Predicted effects of single substitutions in a minibinder against a ParB/Sulfiredoxin domain protein

The target is a ParB/Sulfiredoxin domain-containing protein from Bacillaceae, and the sequence here may be only one domain of it. No laboratory binding measurements enter this account; the structures and the effects on binding are all computed.

Target sequence: MKKTDDVIAEFKAATNEKCTTYDLGIIQIDPERIIALSLEEEDINDDRKMRILKEKVEEYGWTNEGPFGFALLQFPNGDLAVTGGGNHRAYLSKELKKQGKLEFVKANVFKVVYTDRLPKDTLKRLNQLESIIDSESVEDEELLNDLIKQRHDILSNISQ

The site combines two kinds of surface. One is a strand-and-loop region with the aromatic residues F68 and F110, the glycines G69, G84 and G85, and the polar residues T20, T21 and D23. The other is largely helical, with I133, L144 and I148 providing grease among many acids, including E130, D134, E139, D140 and E141. K12 and R151 are among the few basic residues nearby.

The binder is an 86-residue helical minibinder.

Starting binder sequence: SLEELLKKHEELADMKKEEIDIQELIEVAEKILEKLEKSKLSPAEFLYDYDFAVEKGRGITSPEQLERLKKIRMELARLVVRKSRE

The predicted pose of the binder on its target:
């Protein structure tokens, strides 16, 4: 598999549109769509952590426990790359998919979206929200959470 | 290390409600936040675990501890947004 940093660099070099990410939360994904790891494949494919994971899966099956530790970046074409933790699960789930032992798994997915595809007024509002969120002037937690939710709602509508 | 701190936070959060050491949970979470700012890891996983731990300790947390928990939560939420733009 490729390295996530290389895939990100290739994506940035190929695109002329501005992008950001937003958190889709825990969703079901197809392990075949995972094309990159954040660690070297050779370092994780037969280490102690992989052996422990395989033993758990053999004994209990694939359980989707701790899905926030399985963090994937989703590119606009649907390709997935490990962006945080989850290299061992990414590798093993792909192997199990190839063997016909697994179809889908749950992971925390961060979706890449093109902000240039927003209407101009909406993009202006997004930029204002991001500036306010970063500012120290917001001291109220409920207000901060509401601003972050507004940002999420804007970004989730780009998929159209 | 960040990995050791994350494991310690999980152990503290797994304790029974009446046994949770809220002060130590806060102190560990503050150290985790500091390291996450410099890490490539997404802070979103920790924010989720943090929220679960805070809800579990609800009702046994002092006003001073609540203010520190709120400050940590706000900074984690900002960090999630900041990292999503990188």
């Amino acid at each position: 598999m490729k390295k996530t940093d290389d895939v990100i660099a290739e994506f940035k070099a190929a695109t002329n549109e501005k992008c950001t990410t937003y958190d889709l939360g825990i969703i079901q994904i197809d392990p075949e769509r995972i094309i990159a790891l954040s660690l070297e494949e050779e370092d994780i494919n037969d280490d102690r952590k992989m052996r422990i994971l395989k033993e758990k899966v053999e004994e209990y099956g694939w359980t989707n426990e701790g899905p926030f530790g399985f963090a994937l970046l989703q590119f606009p074409n649907g390709d997935l790359a490990v962006t945080g933790g989850g290299n061992h699960r990414a590798y093993l789930s792909k192997e199990l998919k190839k063997q016909g032992k697994l179809e889908f798994v749950k992971a925390n997915v961060f979706k890449v979206v093109y902000t240039d595809r927003l209407p101009k007024d909406t993009l202006k509002r997004l930029n204002q929200l991001e500036s306010i969120i970063d500012s120290e002037s917001v001291e109220d937690e409920e207000l901060l959470n509401d601003l972050i939710k507004q940002r999420h709602d804007i970004l989730s509508n780009i998929s159209q | 290390s960040l990995e050791e701190l994350l494991k310690k936070h999980e152990e503290l959060a797994d304790m029974k409600k009446e046994e949770i050491d809220i002060q130590e949970l806060i102190e560990v979470a503050e150290k985790i936040l500091e390291k996450l700012e410099k890490s490539k890891l997404s802070p979103a996983e920790f924010l989720y675990d943090y929220d679960f731990a805070v809800e579990k300790g609800r009702g046994i947390t002092s006003p001073e501890q609540l203010e520190r928990l709120k400050k940590i939560r706000m900074e984690l939420a900002r960090l999630v947004v900041r990292k999503s733009r990188e």

In its modelled complex, binder helix 3 and the loop before it face the target's aromatic patch, while binder helix 4 runs along the acidic, greasy helices. This starting design is the first parent, the design each substitution is judged against.

1. Engineered into the parent, the D51N mutation is predicted to tighten binding to the target. Position 51 is on binder helix 3 and has no steady target contact as either D or N. Elsewhere, binder R73 gains a salt bridge with target E141. Losing a negative charge may suit a binder facing so many acids, but the local contacts don't explain the gain. N51 is carried forward.

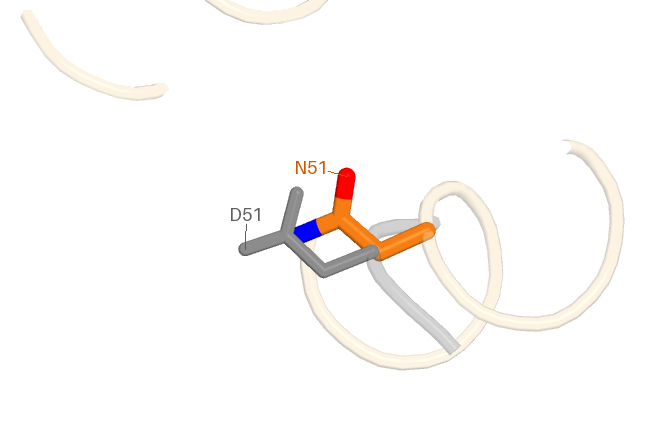
Close-up of D51N, with the old side chain in gray and the new one in orange; no target residue, which would be blue, is close enough to be drawn. Throughout, dashed lines are the polar contacts of just the one model drawn; the text counts only contacts that most of the models share.

2. If this binder is edited by K70Q, it is predicted to bind the target about as strongly. K70, on binder helix 4, packs against target E141. Q70 keeps that packing and adds a hydrogen bond to the same residue. Presumably the new hydrogen bond offsets the loss of a positive charge beside an acid. The parent keeps K70.

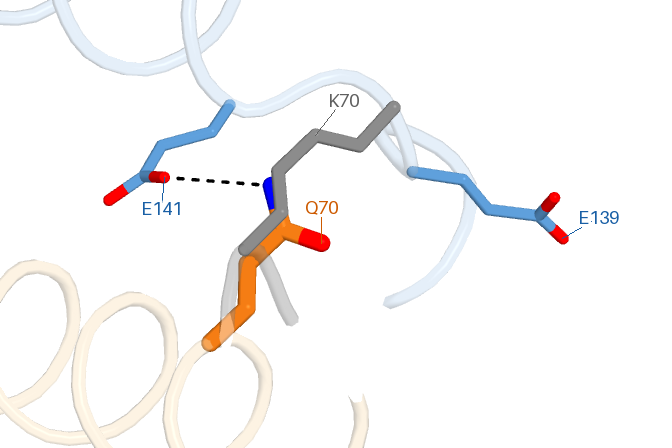
Close-up of K70Q, with target residues E139 and E141.

3. The V81I variant should, by prediction, bind the target about as well as the parent. V81 sits on binder helix 4 against target I133, I148 and R151, and I81 packs on the same three. The extra carbon probably adds little where the contact is already made. Binder E45 also gains a hydrogen bond to the backbone of target G85, and binder R82 packs on target D134, with no net benefit predicted. V81 stays.

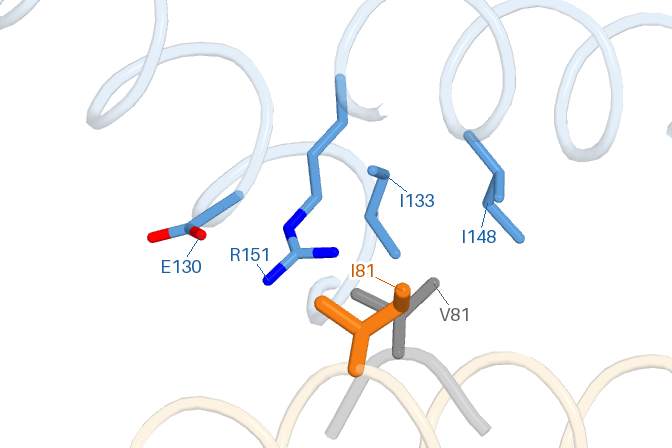
Close-up of V81I, with target residues E130, I133, I148 and R151.

4. The way I see it, L47Q is a predicted gain for binding. Position 47 is on binder helix 3, and neither L nor Q makes a steady contact with the target. The change swaps a greasy side chain for a polar one, but nothing at the interface accounts for the improvement, so its cause remains open. Q47 joins the parent.

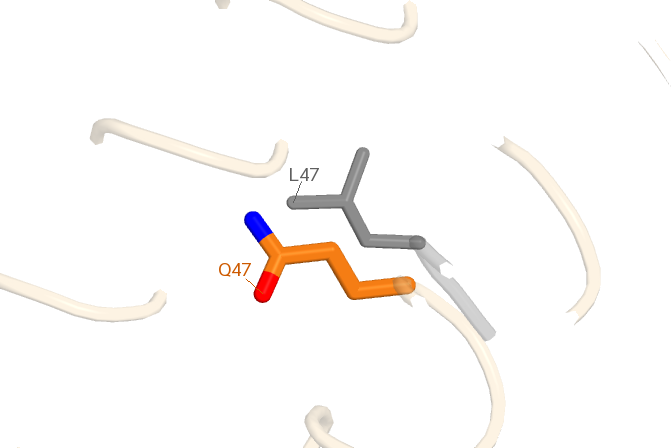
Close-up of L47Q; no target residue is close enough to be drawn.

5. The predicted effect of A44R on target engagement is a large improvement over the parent. A44, on binder helix 3, packs only on target F110. R44 keeps that contact, adds packing on target F68 and forms a salt bridge with target D23. Binder S42 also moves into contact with target G84, while binder S84 loses its packing on T21 and binder E86 its backbone hydrogen bond to K12. The likely reason is that arginine offers both length and a positive charge, where alanine offers neither. R44 is carried forward.

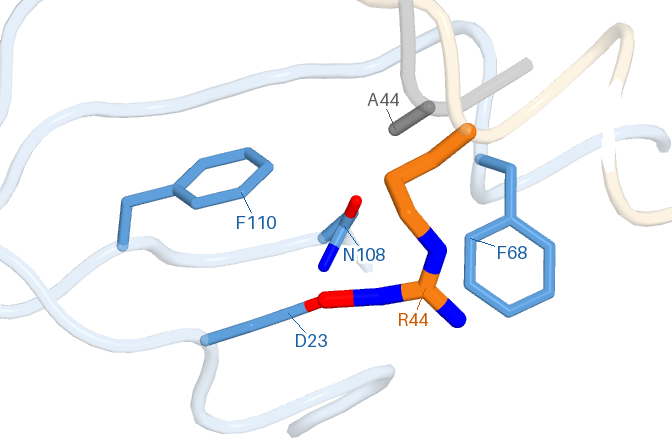
Close-up of A44R, with target residues D23, F68, N108 and F110.

6. A77S is likely a wash, according to the prediction. A77 is on binder helix 4, at the edge of the contact, where it only grazes target L144 and I148. S77 is much the same, with N145 now also within reach. The two side chains are similar in size, and the added hydroxyl forms no hydrogen bond with the target, which probably explains the small effect. A77 stays.

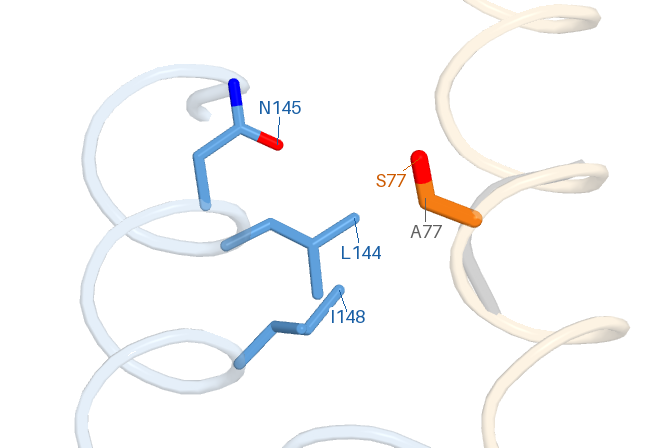
Close-up of A77S, with target residues L144, N145 and I148.

7. Engineered into the parent, the E45D mutation is predicted to loosen binding to the target severely. E45, on binder helix 3, packs on target F68 and G69. D45 leaves both, packing instead on target G84 and hydrogen-bonding to the backbone of G85. Binder K40 loses its salt bridge with target D5, and binder S42 its contacts with G84. Aspartate has the same charge but is shorter, so reach is the likely problem. New hydrogen bonds from binder R44 and S84 to target T21 and T20 don't compensate. The parent keeps E45.

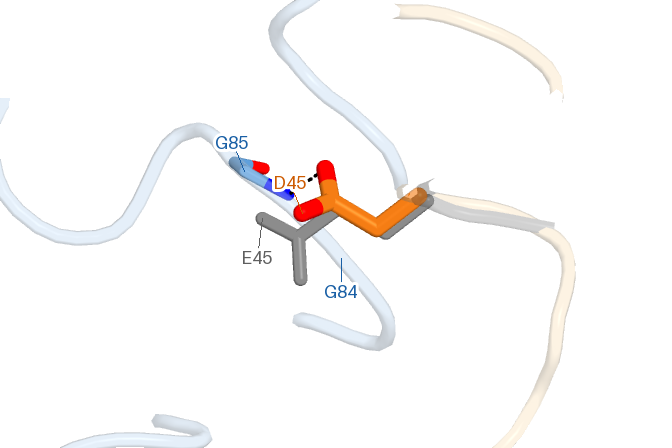
Close-up of E45D, with the old binder laid onto the new pose and target residues G84 and G85.

8. If this binder is edited by K70Q, now with Q47 and R44 also in the parent, it is predicted to bind the target about as strongly. As before, K70 packs on target E141, and Q70 both packs on it and hydrogen-bonds to it. The same trade of charge for a hydrogen bond seems to apply, unaffected by the changes on helix 3. K70 stays.

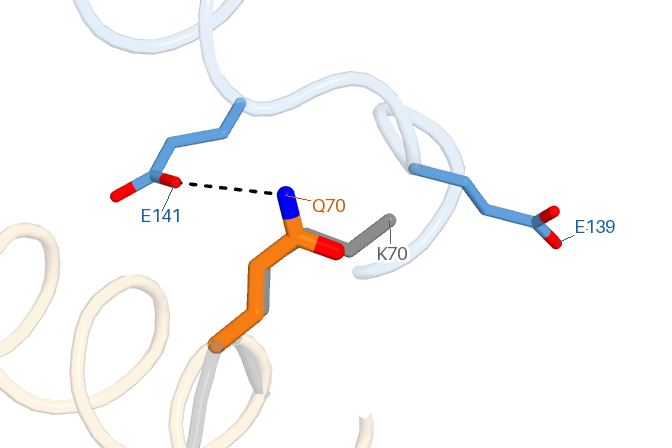
Close-up of K70Q in the updated parent, with target residues E139 and E141.

9. The M74N variant should, by prediction, bind the target far less tightly than the parent. M74 lies on binder helix 4 and packs on target E139, E141 and L144. N74 keeps L144 and gains a hydrogen bond to the backbone of E139, but loses the rest of the packing; binder R73 also stops packing on E141. Asparagine is smaller and more polar, and one hydrogen bond probably cannot replace the methionine's greasy contact. M74 stays.

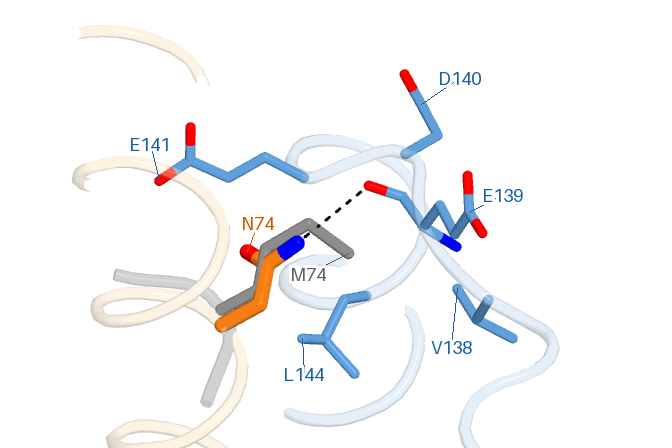
Close-up of M74N, with target residues V138, E139, D140, E141 and L144.

10. The way I see it, R85G is a predicted loss for binding. R85, in the loop after binder helix 4, packs on target E130 and forms a salt bridge with target D134. G85 has no side chain to do either and only brushes T20. The salt bridge from binder K40 to target D5 and binder S42's contacts with G84 also disappear. Losing a positive charge next to acids is the likeliest cause. The parent keeps R85.

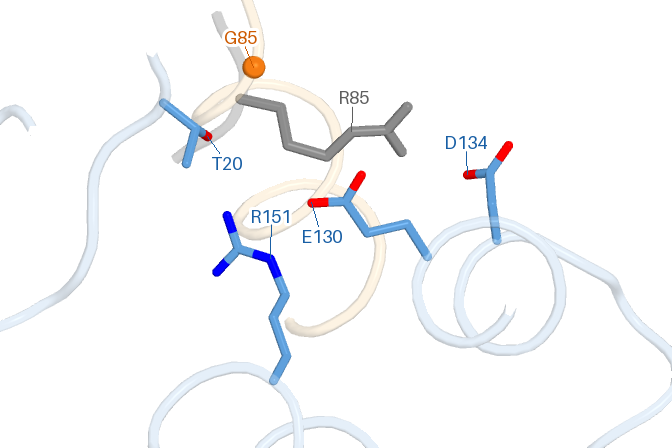
Close-up of R85G, with target residues T20, E130, D134 and R151.

11. The predicted effect of E86Q on target engagement is an improvement over the parent. Position 86 is the binder's last residue, and E and Q alike make only marginal contact with target K12. Removing a negative charge beside a lysine would not be expected to help locally, so the contacts don't explain this gain. Q86 is carried forward.

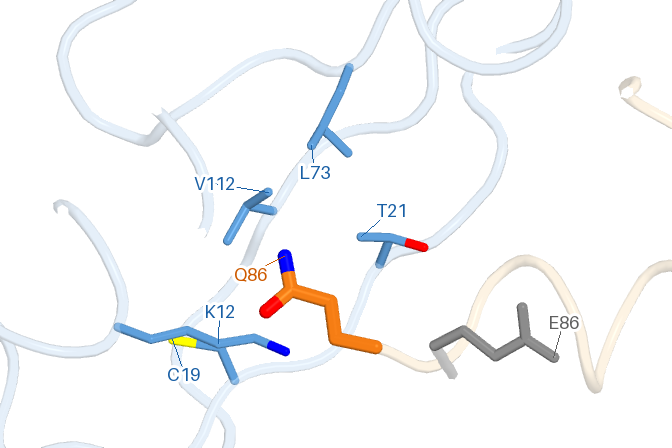
Close-up of E86Q, with target residues K12, C19, T21, L73 and V112.

12. Q86A is likely a wash, according to the prediction. Q86 and A86 both lie at the fringe, just reaching target K12. Because alanine does as well as glutamine, the amide group is probably not needed here. Q86 stays.

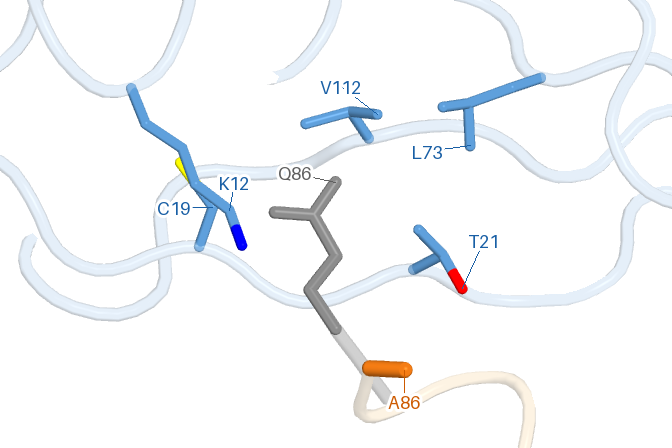
Close-up of Q86A, with target residues K12, C19, T21, L73 and V112.

13. Engineered into the parent, the R85T mutation is predicted to loosen binding to the target. In this parent, R85 packs on target E130 and forms a salt bridge with it. T85 makes only slight contact with T20, E130 and R151, and binder K40 again loses its salt bridge with target D5. Threonine is short and uncharged, so, like glycine, it probably fails by giving up the arginine's pairing with an acid. R85 stays.

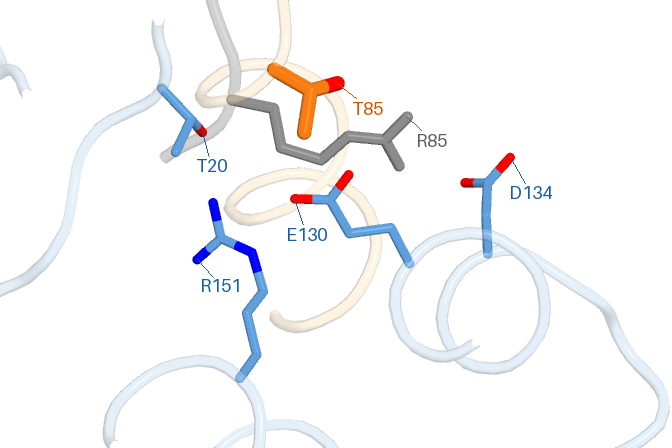
Close-up of R85T, with target residues T20, E130, D134 and R151.

14. If this binder is edited by R44A, it is predicted to bind the target less strongly. This restores the starting residue. R44's salt bridge with target D23 and its packing on F68 go, leaving A44 on F110 alone. Binder S42 loses target G84 and E45 loses F68, while S84 and Q86 recover contacts with the strand residues T20 and T21 and with K12. The likely cause is the loss of arginine's charge and reach. R44 stays.

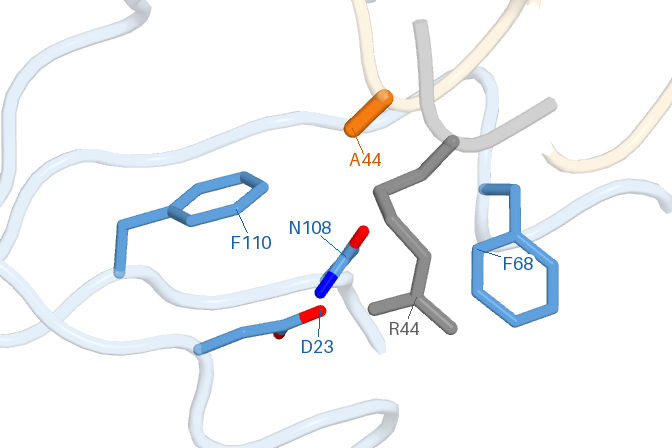
Close-up of R44A, with target residues D23, F68, N108 and F110.

15. The M74N variant should, by prediction, bind the target far less tightly than the parent, here with Q86 in place. M74 packs on target E139, D140, E141 and L144; N74 holds on to E141 and L144 and hydrogen-bonds to the backbone of E139. Binder K70 loses its packing on E141. Again, lost greasy bulk is the probable cause. M74 stays.

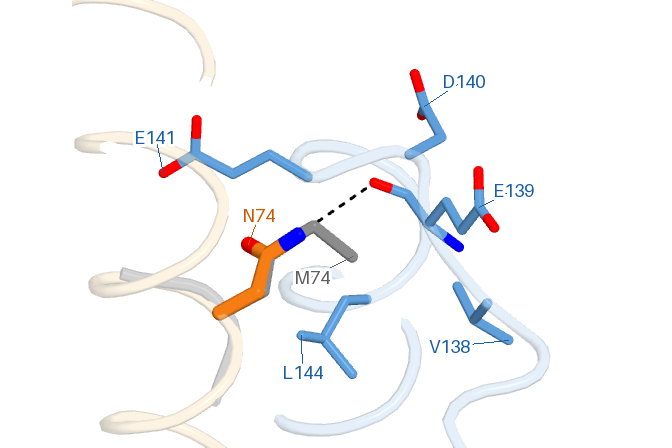
Close-up of M74N in the updated parent, with target residues V138, E139, D140, E141 and L144.

16. The way I see it, R44M is a large predicted loss for binding. M44 packs on target F110 but gives up R44's salt bridge with D23 and its packing on F68, and binder S42 loses G84. Methionine is long but uncharged, so length alone is probably not enough. Why it should fare worse than alanine is not clear from the contacts. R44 stays.

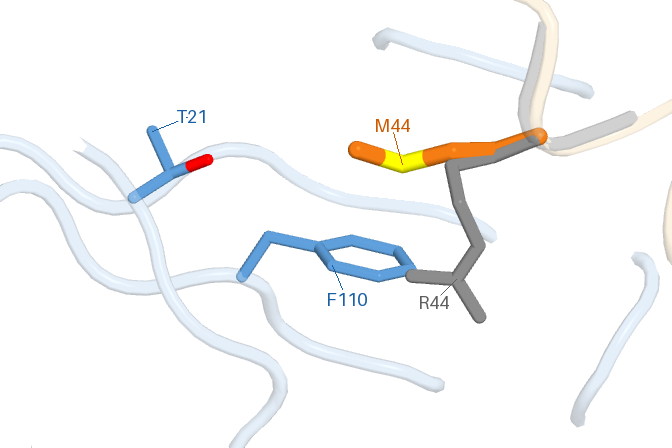
Close-up of R44M, with the old binder laid onto the new pose and target residues T21 and F110.

17. The predicted effect of V81D on target engagement is a reduction relative to the parent. D81 still packs on target I133 and I148 and forms a salt bridge with R151, but it also sits near the like charge of D134. Binder R85 loses its salt bridge with E130 and ends up close to target R151. A charge placed against isoleucines, with an acid nearby, is the likely fault. V81 stays.

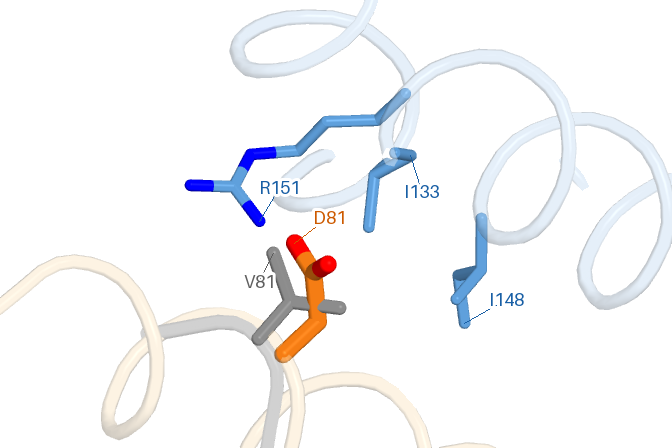
Close-up of V81D, with target residues I133, I148 and R151.

18. E45F is likely a setback, according to the prediction. F45 packs on target F68 and G69 just as E45 does, and binder S84 even gains contacts with T21. Binder R82, however, loses its packing on target D134. An aromatic residue facing F68 might look attractive, but the contacts only partly account for the loss. E45 stays.

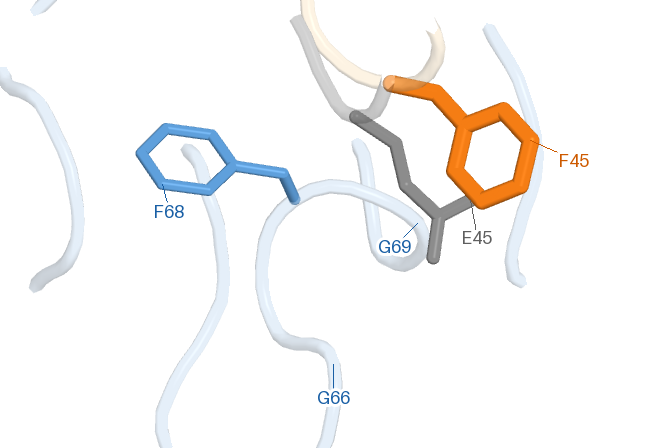
Close-up of E45F, with target residues G66, F68 and G69.

The best design overall is therefore the starting binder with A44R, L47Q, D51N and E86Q, predicted to bind far better than the start.

Final binder sequence: SLEELLKKHEELADMKKEEIDIQELIEVAEKILEKLEKSKLSPREFQYDYNFAVEKGRGITSPEQLERLKKIRMELARLVVRKSRQ

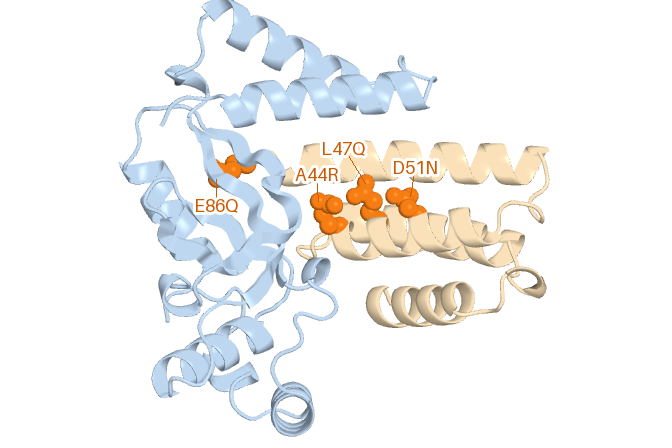
The whole final complex, with the target in pale blue, the binder in pale orange and the side chains that differ from the start as orange spheres.

What this target wants, as far as the predictions go, is a binder that pairs positive charge with its acids and keeps grease on its hydrophobic helices. At position 44 they favor arginine, which reaches target D23 and F68 together; alanine and methionine both do worse. At 85 they favor arginine again, beside E130 and D134, over glycine or threonine. Position 70 tolerates either lysine or glutamine against E141.

Position 74 calls for a bulky, greasy side chain such as methionine along E139 to L144, and asparagine there is costly. Position 81 accepts valine or isoleucine against I133 and I148, but not aspartate. Position 45 favors glutamate over both the shorter aspartate and the aromatic phenylalanine, so touching F68 is not sufficient by itself.

Binder K40, Y48, R78 and R82 also contact the target in the final model, through D5, F68, the I133 to V138 stretch and D134 respectively. None of them was varied, so their importance is untested. The gains at 47, 51 and 86 come from residues with little or no target contact, and their cause is unresolved. The things to avoid are trading arginine for a small or neutral residue beside the acids, and putting polar or acidic groups where helix 4 meets the target's greasy side chains.